A nanobody against a bacterial YCII-related domain, swap by swap

The target, a bacterial YCII-related domain-containing protein: MVPEKQLFIVVRRYGPPYDAERALEAQSEWEAHRVFMNALEAEGIVRLGGPLEGAGEVLLVFRAAEAEEIEQWLANDPWTRSGILSTTRIVPWNLRIGKIA

The starting binder, a nanobody: QVQLVESGGGVVQPGRSLRLSCAASGSTGRLILMGWYRQAPGKQRELVASIASSGGDTNYADSVKGRFTISRDNSKNTMYLQMNSLKPEDTAVYYCYAQRRYRLSPLTYEFPDYWGQGTQVTVSS

Folding the sequences together gives this model.
Amino acid sequence: MVPEKQLFIVVRRYGPPYDAERALEAQSEWEAHRVFMNALEAEGIVRLGGPLEGAGEVLLVFRAAEAEEIEQWLANDPWTRSGILSTTRIVPWNLRIGKIA
Amino acid sequence: QVQLVESGGGVVQPGRSLRLSCAASGSTGRLILMGWYRQAPGKQRELVASIASSGGDTNYADSVKGRFTISRDNSKNTMYLQMNSLKPEDTAVYYCYAQRRYRLSPLTYEFPDYWGQGTQVTVSS
């Protein structure tokens, strides 16, 4: 039996290597991170994503069968490997209002 | 929860070696990642090396590849960093780091992290 894909809310936090004095695009390995996340979006794995203003956090919406897949995909993010981002929470999300394209 | 205690820091001459240890205690089940960060004066704390709970997946900062080796003894809940060919640029406080996977409810996961207090490594003539 193949598990059905569902939506997950994924929260990530900026870690110590993140330089709050510099723009997001000026952080170490920004381009590699951007390309990685864009590839996940292009494959339909990441549906939505962006920083939460003023919170030091990033919100992502993933489509996956289970949380372990999300952990495995994000392990390959250059910013996971450098510690600029770490995942703090993964939770299934039942979308009741609105649509994801 | 989880306490992390570093040991093995000290003062050494360039080219010499040191081995850092980090002993984890408390609720150490489900530690999914352990690693070492360092912070030199006036610089941001950076990830030096990390190792997954499976023991096979390691990650190193470019500046230490080929010189540092991270390893983990799960039976002792201890992580090691072997630092060879030390350079003055390696001078920093080294912090042990761990991340746990915690199931808050049947559908919700959290990943709390833990830090040691740090151990000084100084590489100078």
């Amino acid at each position: 039996m193949v598990p059905e894909k569902q939506l997950f809310i994924v929260v990530r936090r900026y870690g110590p290597p993140y330089d709050a004095e510099r723009a997001l695009e000026a952080q170490s390995e920004w381009e590699a991170h951007r390309v990685f996340m864009n590839a996940l979006e292009a494959e339909g794995i990441v549906r939505l994503g962006g920083p939460l203003e003023g919170a030091g956090e990033v919100l992502l919406v993933f489509r996956a069968a289970e949380a372990e897949e999300i952990e495995q995909w994000l392990a390959n993010d250059p910013w996971t490997r450098s510690g600029i981002l770490s995942t703090t929470r993964i939770v299934p999300w039942n979308l009741r209002i609105g649509k994801i394209a | 929860q989880v306490q992390l205690v570093e040991s093995g820091g000290g003062v050494v001459q360039p080219g010499r070696s040191l081995r850092l240890s980090c002993a984890a205690s408390g609720s150490t089940g489900r530690l999914i990642l352990m690693g070492w960060y360092r912070q030199a004066p006036g610089k941001q704390r950076e990830l030096v090396a990390s190792i997954a709970s499976s023991g096979g997946d390691t990650n190193y900062a470019d500046s230490v590849k080929g010189r540092f080796t991270i390893s983990r003894d799960n039976s002792k809940n201890t992580m090691y960093l072997q630092m060879n060919s030390l350079k003055p640029e390696d001078t920093a406080v080294y912090y042990c780091y761990a991340q746990r996977r915690y199931r808050l409810s049947p559908l919700t996961y959290e990943f709390p992290d833990y830090w040691g207090q740090g151990t000084q490594v100084t590489v100078s003539s």

The site ran along a target strand from Ser86 to Pro92, where the binder's third variable loop, CDR3, paired backbone to backbone. Nearby lay the target's Arg13 and a helix carrying Ala67, Glu68 and Glu71. The binder's CDR2 met the target's Arg81, while its framework rested against Ser82 and the loop from Pro16 to Asp19. Residues are numbered sequentially along each chain, without an antibody numbering scheme.

All structures here were computer models, and their effects on binding were predicted rather than measured. Every swap was made in the binder, and each variant was built on and compared with the running best, initially the starting design.

The first variant changed arginine 101 to serine, leucine 107 to isoleucine and aspartate 113 to glutamate, and its predicted affinity was far lower. In CDR3, Arg101 had formed salt bridges with the target's Glu68 and Glu71, Leu107 had lain against its Pro92, and Asp113 had paired with its Arg13. The variant could not be placed reliably on the target, so its new contacts were unknown. Losing the positive charge was the most drastic change chemically, but the swaps could not be judged separately.

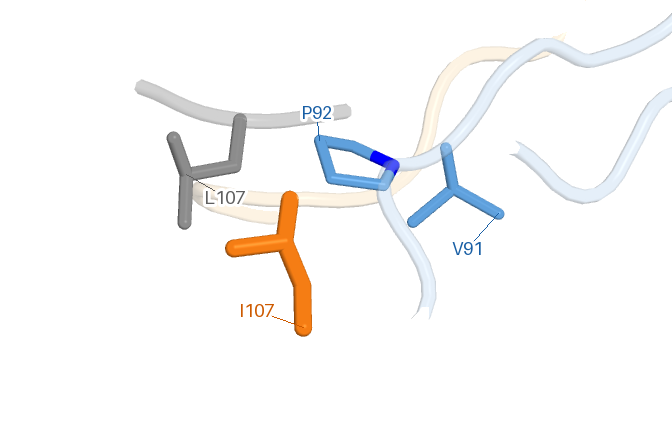
Leucine 107 to isoleucine, overlaid on the earlier pose, with the old side chain gray, the new one orange and the target's Val91 and Pro92 blue. The close-ups each come from a single predicted structure, whose polar contacts are dashed; a bond that most other predictions lack is treated as absent in the text.

Changing phenylalanine 111 to leucine brought a large predicted loss. The ring had sat between the target's Glu71 and the strand from Thr87 to Ile90, while the residue's backbone hydrogen-bonded to Thr88. With leucine, no dependable binding arrangement emerged. Leucine is also hydrophobic, which suggests that this spot needed the size and flat face of the ring as well.

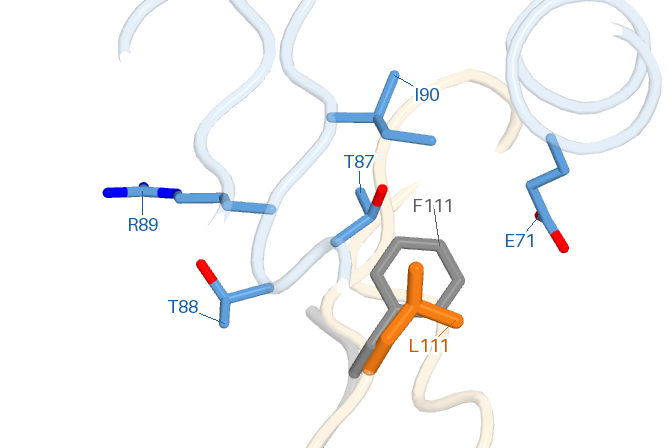
Phenylalanine 111 to leucine, beside the target's Glu71 and Thr87 to Ile90.

With arginine 101 to leucine, predicted affinity was much lower. Leucine could offer a hydrocarbon surface to the target's Glu71, but it could not form arginine's salt bridges, and the model of the complex became uncertain. Because this swap came alone, it showed that Arg101 mattered in its own right, probably by bringing a positive charge to the acidic helix.

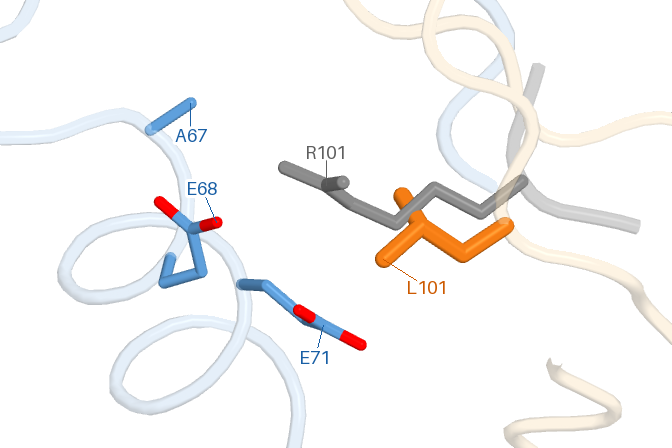
Arginine 101 to leucine, near the target's Ala67, Glu68 and Glu71.

Tyrosine 97 to asparagine, together with threonine 108 to proline, gave a large predicted loss. Tyr97, at the base of CDR3, had only grazed the target's Ser86, and Thr108 had rested on its Val91. The variant's position on the target was unresolved. Proline may have distorted the backbone beside the strand pairing, or Tyr97 may have been supporting the loop.

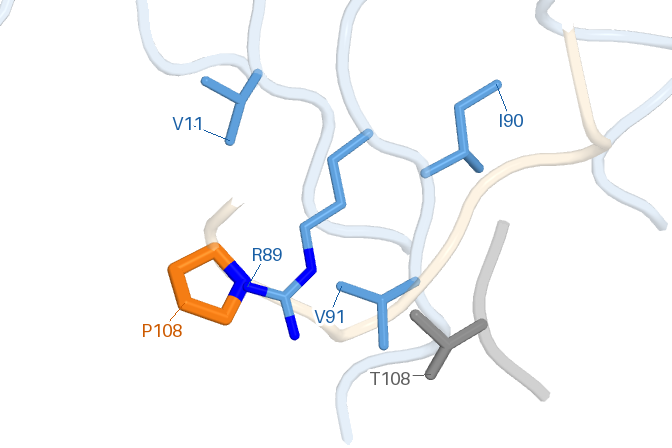
Threonine 108 to proline, overlaid on the earlier pose near the target's Val11 and Arg89 to Val91.

Another variant combined tyrosine 97 to asparagine with arginine 101 to proline, and predicted affinity was again far lower. It yielded no trustworthy complex. Proline removed the charge facing the target's Glu68 and Glu71 and would also have constrained the loop. That could have sufficed, so the effect of Asn97 remained unknown.

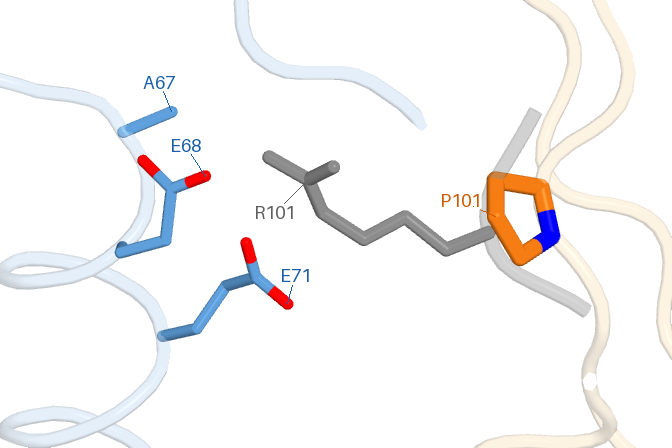
Arginine 101 to proline, overlaid on the earlier pose by the target's Ala67, Glu68 and Glu71.

Swapping phenylalanine 111 to lysine produced a large predicted loss. One might expect lysine to suit the target's nearby Glu71, yet the binder found no convincing placement. A thin, flexible, charged chain was probably a poor substitute for a ring lying across the target's strand.

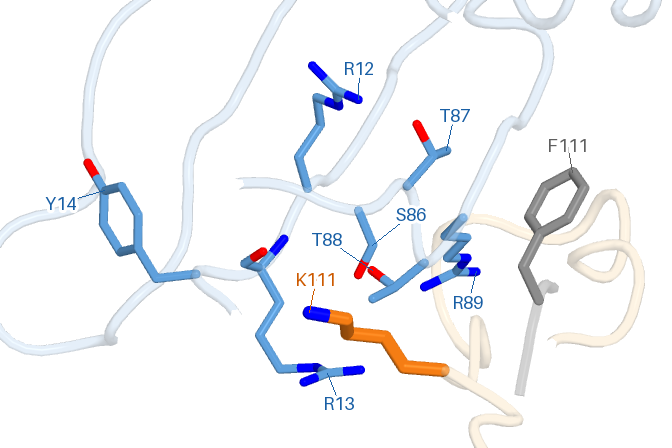
Phenylalanine 111 to lysine, overlaid on the earlier pose, with the target's Arg12 to Tyr14 and Ser86 to Arg89.

For asparagine 59 to aspartate, in CDR2, predicted affinity was lower. Asn59 had hydrogen-bonded to both the side chain and the backbone of the target's Arg81. Aspartate stayed against that residue and formed a salt bridge, but the backbone bond disappeared. An amide can donate a hydrogen bond and a carboxylate cannot, so the new charge pair may have been worth less than the bonding it replaced.

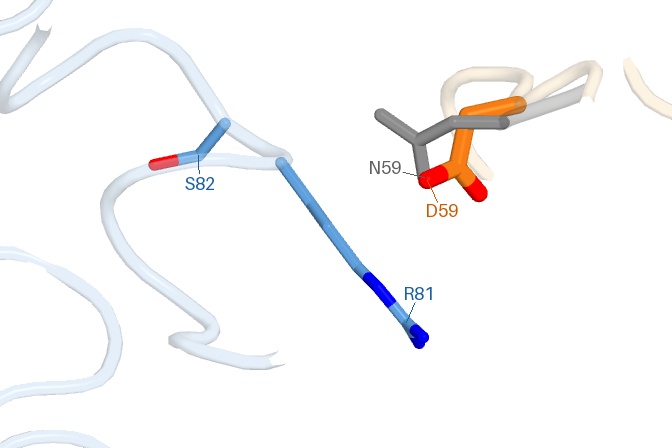
Asparagine 59 to aspartate, next to the target's Arg81 and Ser82.

Arginine 101 to valine, leucine 107 to isoleucine and phenylalanine 111 to histidine together led to a large predicted loss. Valine could not pair with the target's glutamates, isoleucine reshaped the side chain by its Pro92, and histidine offered its strand a smaller, more polar ring. The resulting model was too uncertain to give contacts, and with Arg101 gone it said little about the other swaps.

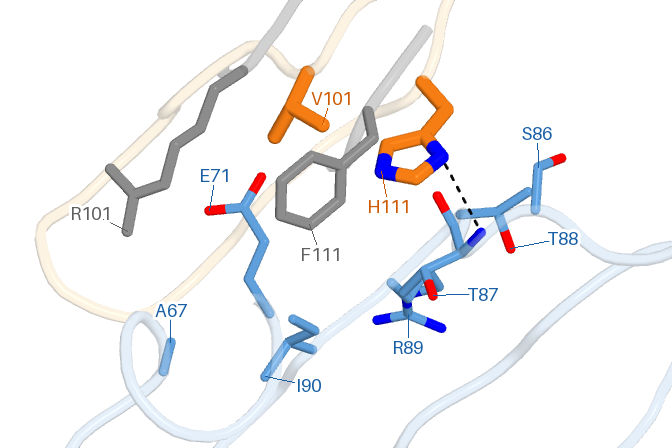
Phenylalanine 111 to histidine and arginine 101 to valine, with the target's Ala67, Glu71 and Ser86 to Ile90.

Predicted affinity was far lower for arginine 101 to tyrosine with leucine 107 to glutamine and glutamate 110 to glutamine. Besides giving up the salt bridges to the helix, this variant put a polar group by the target's Pro92 and neutralized the side chain that had leaned on its Arg89. No reliable pose resulted. The missing arginine was again a plausible cause, leaving both glutamines unjudged.

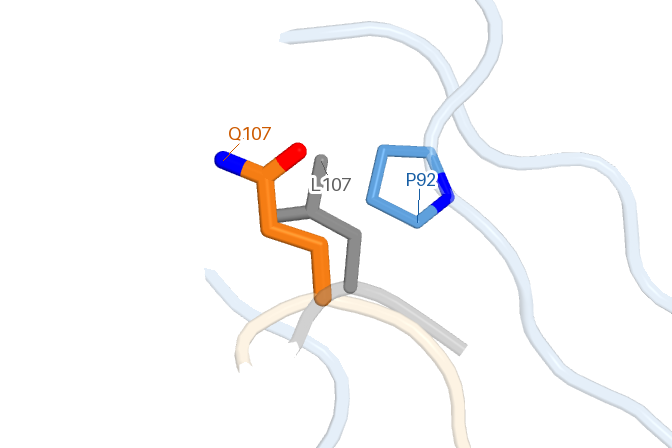
Leucine 107 to glutamine, overlaid on the earlier pose beside the target's Pro92.

Arginine 100 to tyrosine, leucine 107 to asparagine and phenylalanine 111 to tyrosine together gave a large predicted gain. Where Leu107 had touched only the target's Pro92, asparagine also nestled against Phe8, Glu66 and Ala67 and hydrogen-bonded to the backbone of Ala67. Tyr111 kept the old ring's contacts and added a hydrogen bond to the target's Glu71. Position 100 had no lasting contact before or after. Elsewhere, the binder's Tyr37 picked up the target's Pro16, and its Tyr109 picked up Glu71. The added hydrogen bonds offered a likely explanation, though no single swap could be credited. This variant became the running best.

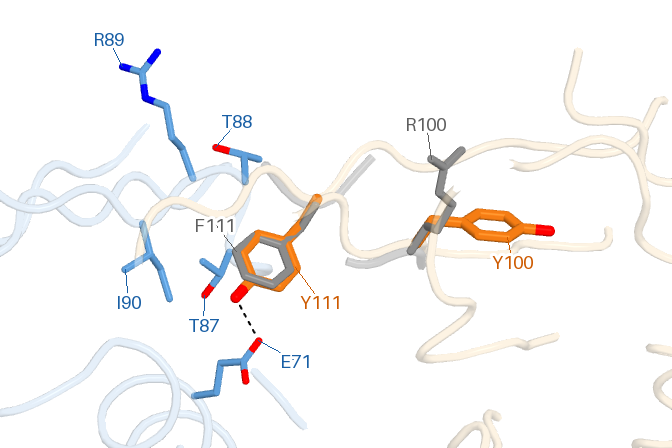
Phenylalanine 111 to tyrosine and arginine 100 to tyrosine, with the target's Glu71 and Thr87 to Ile90.

After proline 112 to aspartate, predicted affinity was higher. Neither residue held a steady contact with the target, but the neighbors shifted: the binder's Tyr109 settled against the target's Ile90, and its Asp113 gained a hydrogen bond to Ser86. Meanwhile the recent Tyr37 and Tyr109 contacts lapsed, as did the salt bridge from Arg101 to Glu68, leaving the one to Glu71. Removing proline may have let the loop relax, although these mixed changes did not clearly explain the gain. Asp112 was carried forward in the new running best.

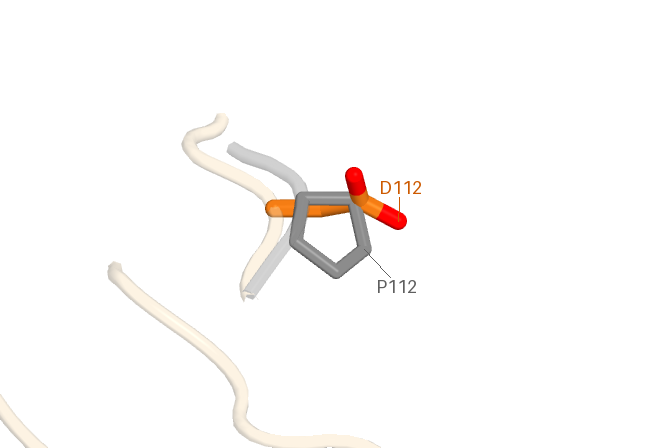
Proline 112 to aspartate, with no target residue close enough to be drawn.

Glutamine 99 to tryptophan resulted in a predicted loss. Gln99 had hydrogen-bonded to the backbone of the target's Thr87, whereas tryptophan merely pressed against that residue. The bonds from the binder's Gln44 to the target's Pro16 and from Asp113 to Ser86 also vanished. The exposed strand backbone seemed better served by a slender polar partner than by bulk.

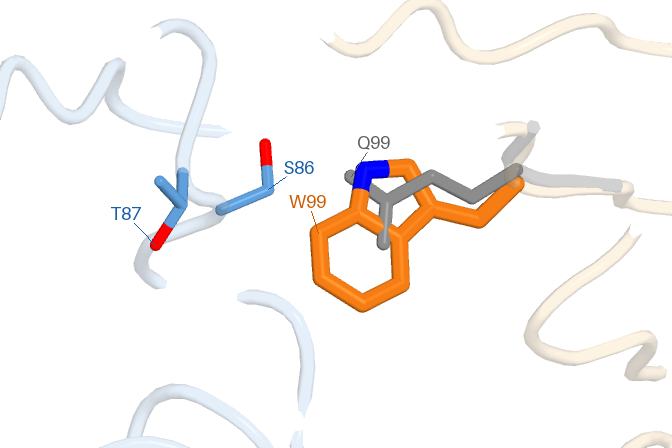
Glutamine 99 to tryptophan, beside the target's Ser86 and Thr87.

Pairing glutamine 99 to glycine with tyrosine 109 to phenylalanine also left predicted affinity lower. Glycine lost the bond to the target's Thr87. Phe109 kept the tyrosine's contacts with Ala67, Glu68 and Ile90, including the backbone pairing, and the binder's Arg103 gained a salt bridge to Glu68. Position 99 was therefore the likelier cause, consistent with the tryptophan result, though this was not isolated.

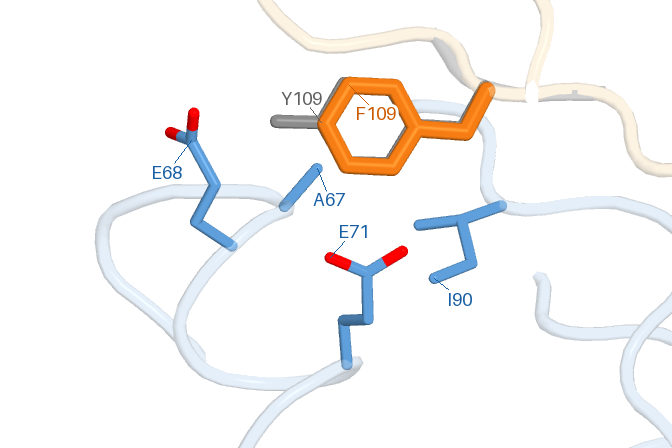
Tyrosine 109 to phenylalanine, among the target's Ala67, Glu68, Glu71 and Ile90.

A large predicted loss followed asparagine 107 to leucine with tyrosine 111 to glutamate. Leucine could not reproduce the asparagine's bond to the target's Ala67, and glutamate replaced the ring with a negative charge near its Glu71. The complex could no longer be modelled with confidence. Since the starting design had tolerated Leu107, Glu111 was the stronger suspect.

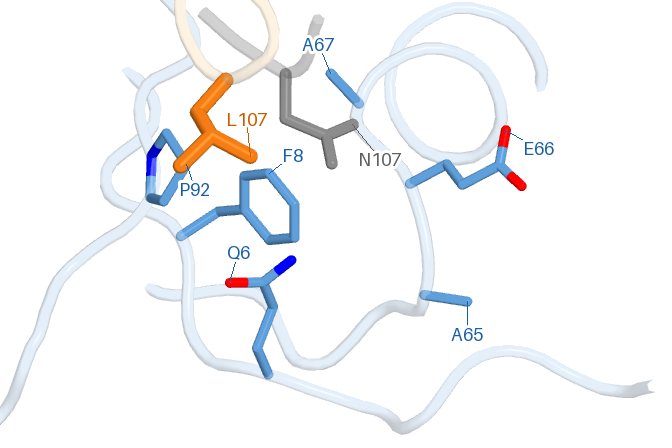
Asparagine 107 to leucine, overlaid on the earlier pose with the target's Gln6, Phe8, Ala65 to Ala67 and Pro92.

With arginine 101 to tyrosine and tyrosine 111 to asparagine, predicted affinity was much lower. Both original residues had gripped the target's Glu71, one by charge and the other by packing and a hydrogen bond. No credible placement remained. A ring at 101 and a small amide at 111 apparently could not take over those jobs.

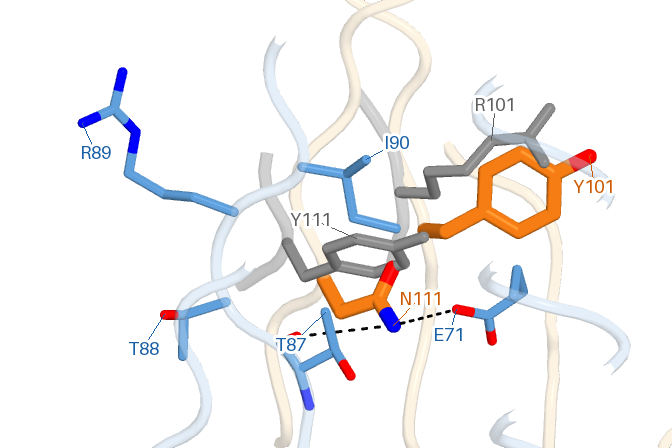
Tyrosine 111 to asparagine and arginine 101 to tyrosine, with the target's Glu71 and Thr87 to Ile90.

Arginine 103 to serine with serine 105 to glycine made for a predicted gain. Neither CDR3 position touched the target consistently, before or after. However, the binder's Arg101 recovered its salt bridge to the target's Glu68, and Asn59 regained a hydrogen bond to Arg81. The smaller residues may have eased the turn of the loop, but the contacts did not establish how. Both swaps were kept.

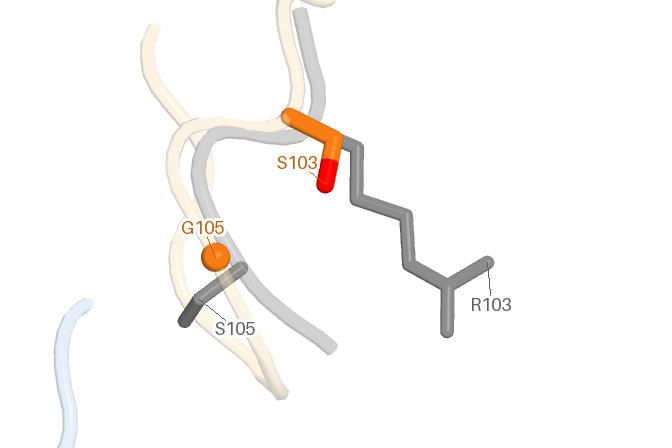
Arginine 103 to serine and serine 105 to glycine, with no target residue near enough to be drawn.

That variant was the best overall, with a confidently modelled interface and far higher predicted affinity than the start. It carried Tyr100, Ser103, Gly105, Asn107, Tyr111 and Asp112.

Its sequence: QVQLVESGGGVVQPGRSLRLSCAASGSTGRLILMGWYRQAPGKQRELVASIASSGGDTNYADSVKGRFTISRDNSKNTMYLQMNSLKPEDTAVYYCYAQYRYSLGPNTYEYDDYWGQGTQVTVSS

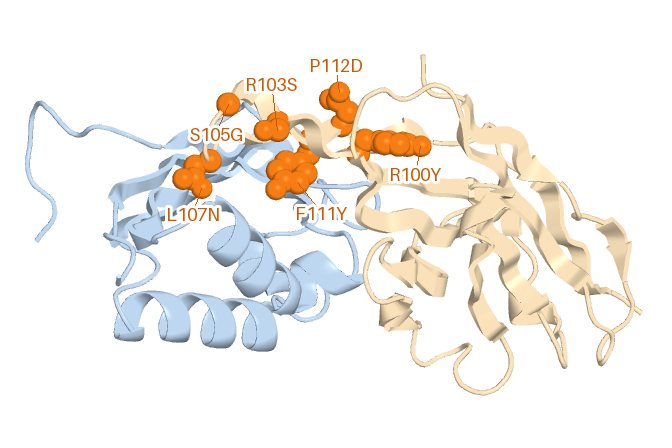
The whole final complex, with the target pale blue, the binder pale orange and the side chains that differ from the start as orange spheres.

The predictions favored a binder whose CDR3 paired with the target's Thr88 and Ile90 through the backbones of positions 111 and 109. The clearest side-chain needs were arginine at 101, facing the target's Glu68 and Glu71, and a large aromatic ring at 111, with tyrosine able to bond to Glu71 too. Neutral amides suited the places where target backbone was available: the binder's Gln99 at Thr87, Asn59 at Arg81 and, on evidence from combined swaps, Asn107 at Ala67. The best design also retained Asp113 against the target's Arg13 and the framework contacts around its Pro16, although these were not tested individually.

The predictions argued against removing the charge at 101, putting a nonaromatic residue at 111, adding bulk at 99 or trading the amide at 59 for an acid. They also favored aspartate over proline at 112 and the smaller pair of residues at 103 and 105, so loop positions that did not touch the target were worth varying as well.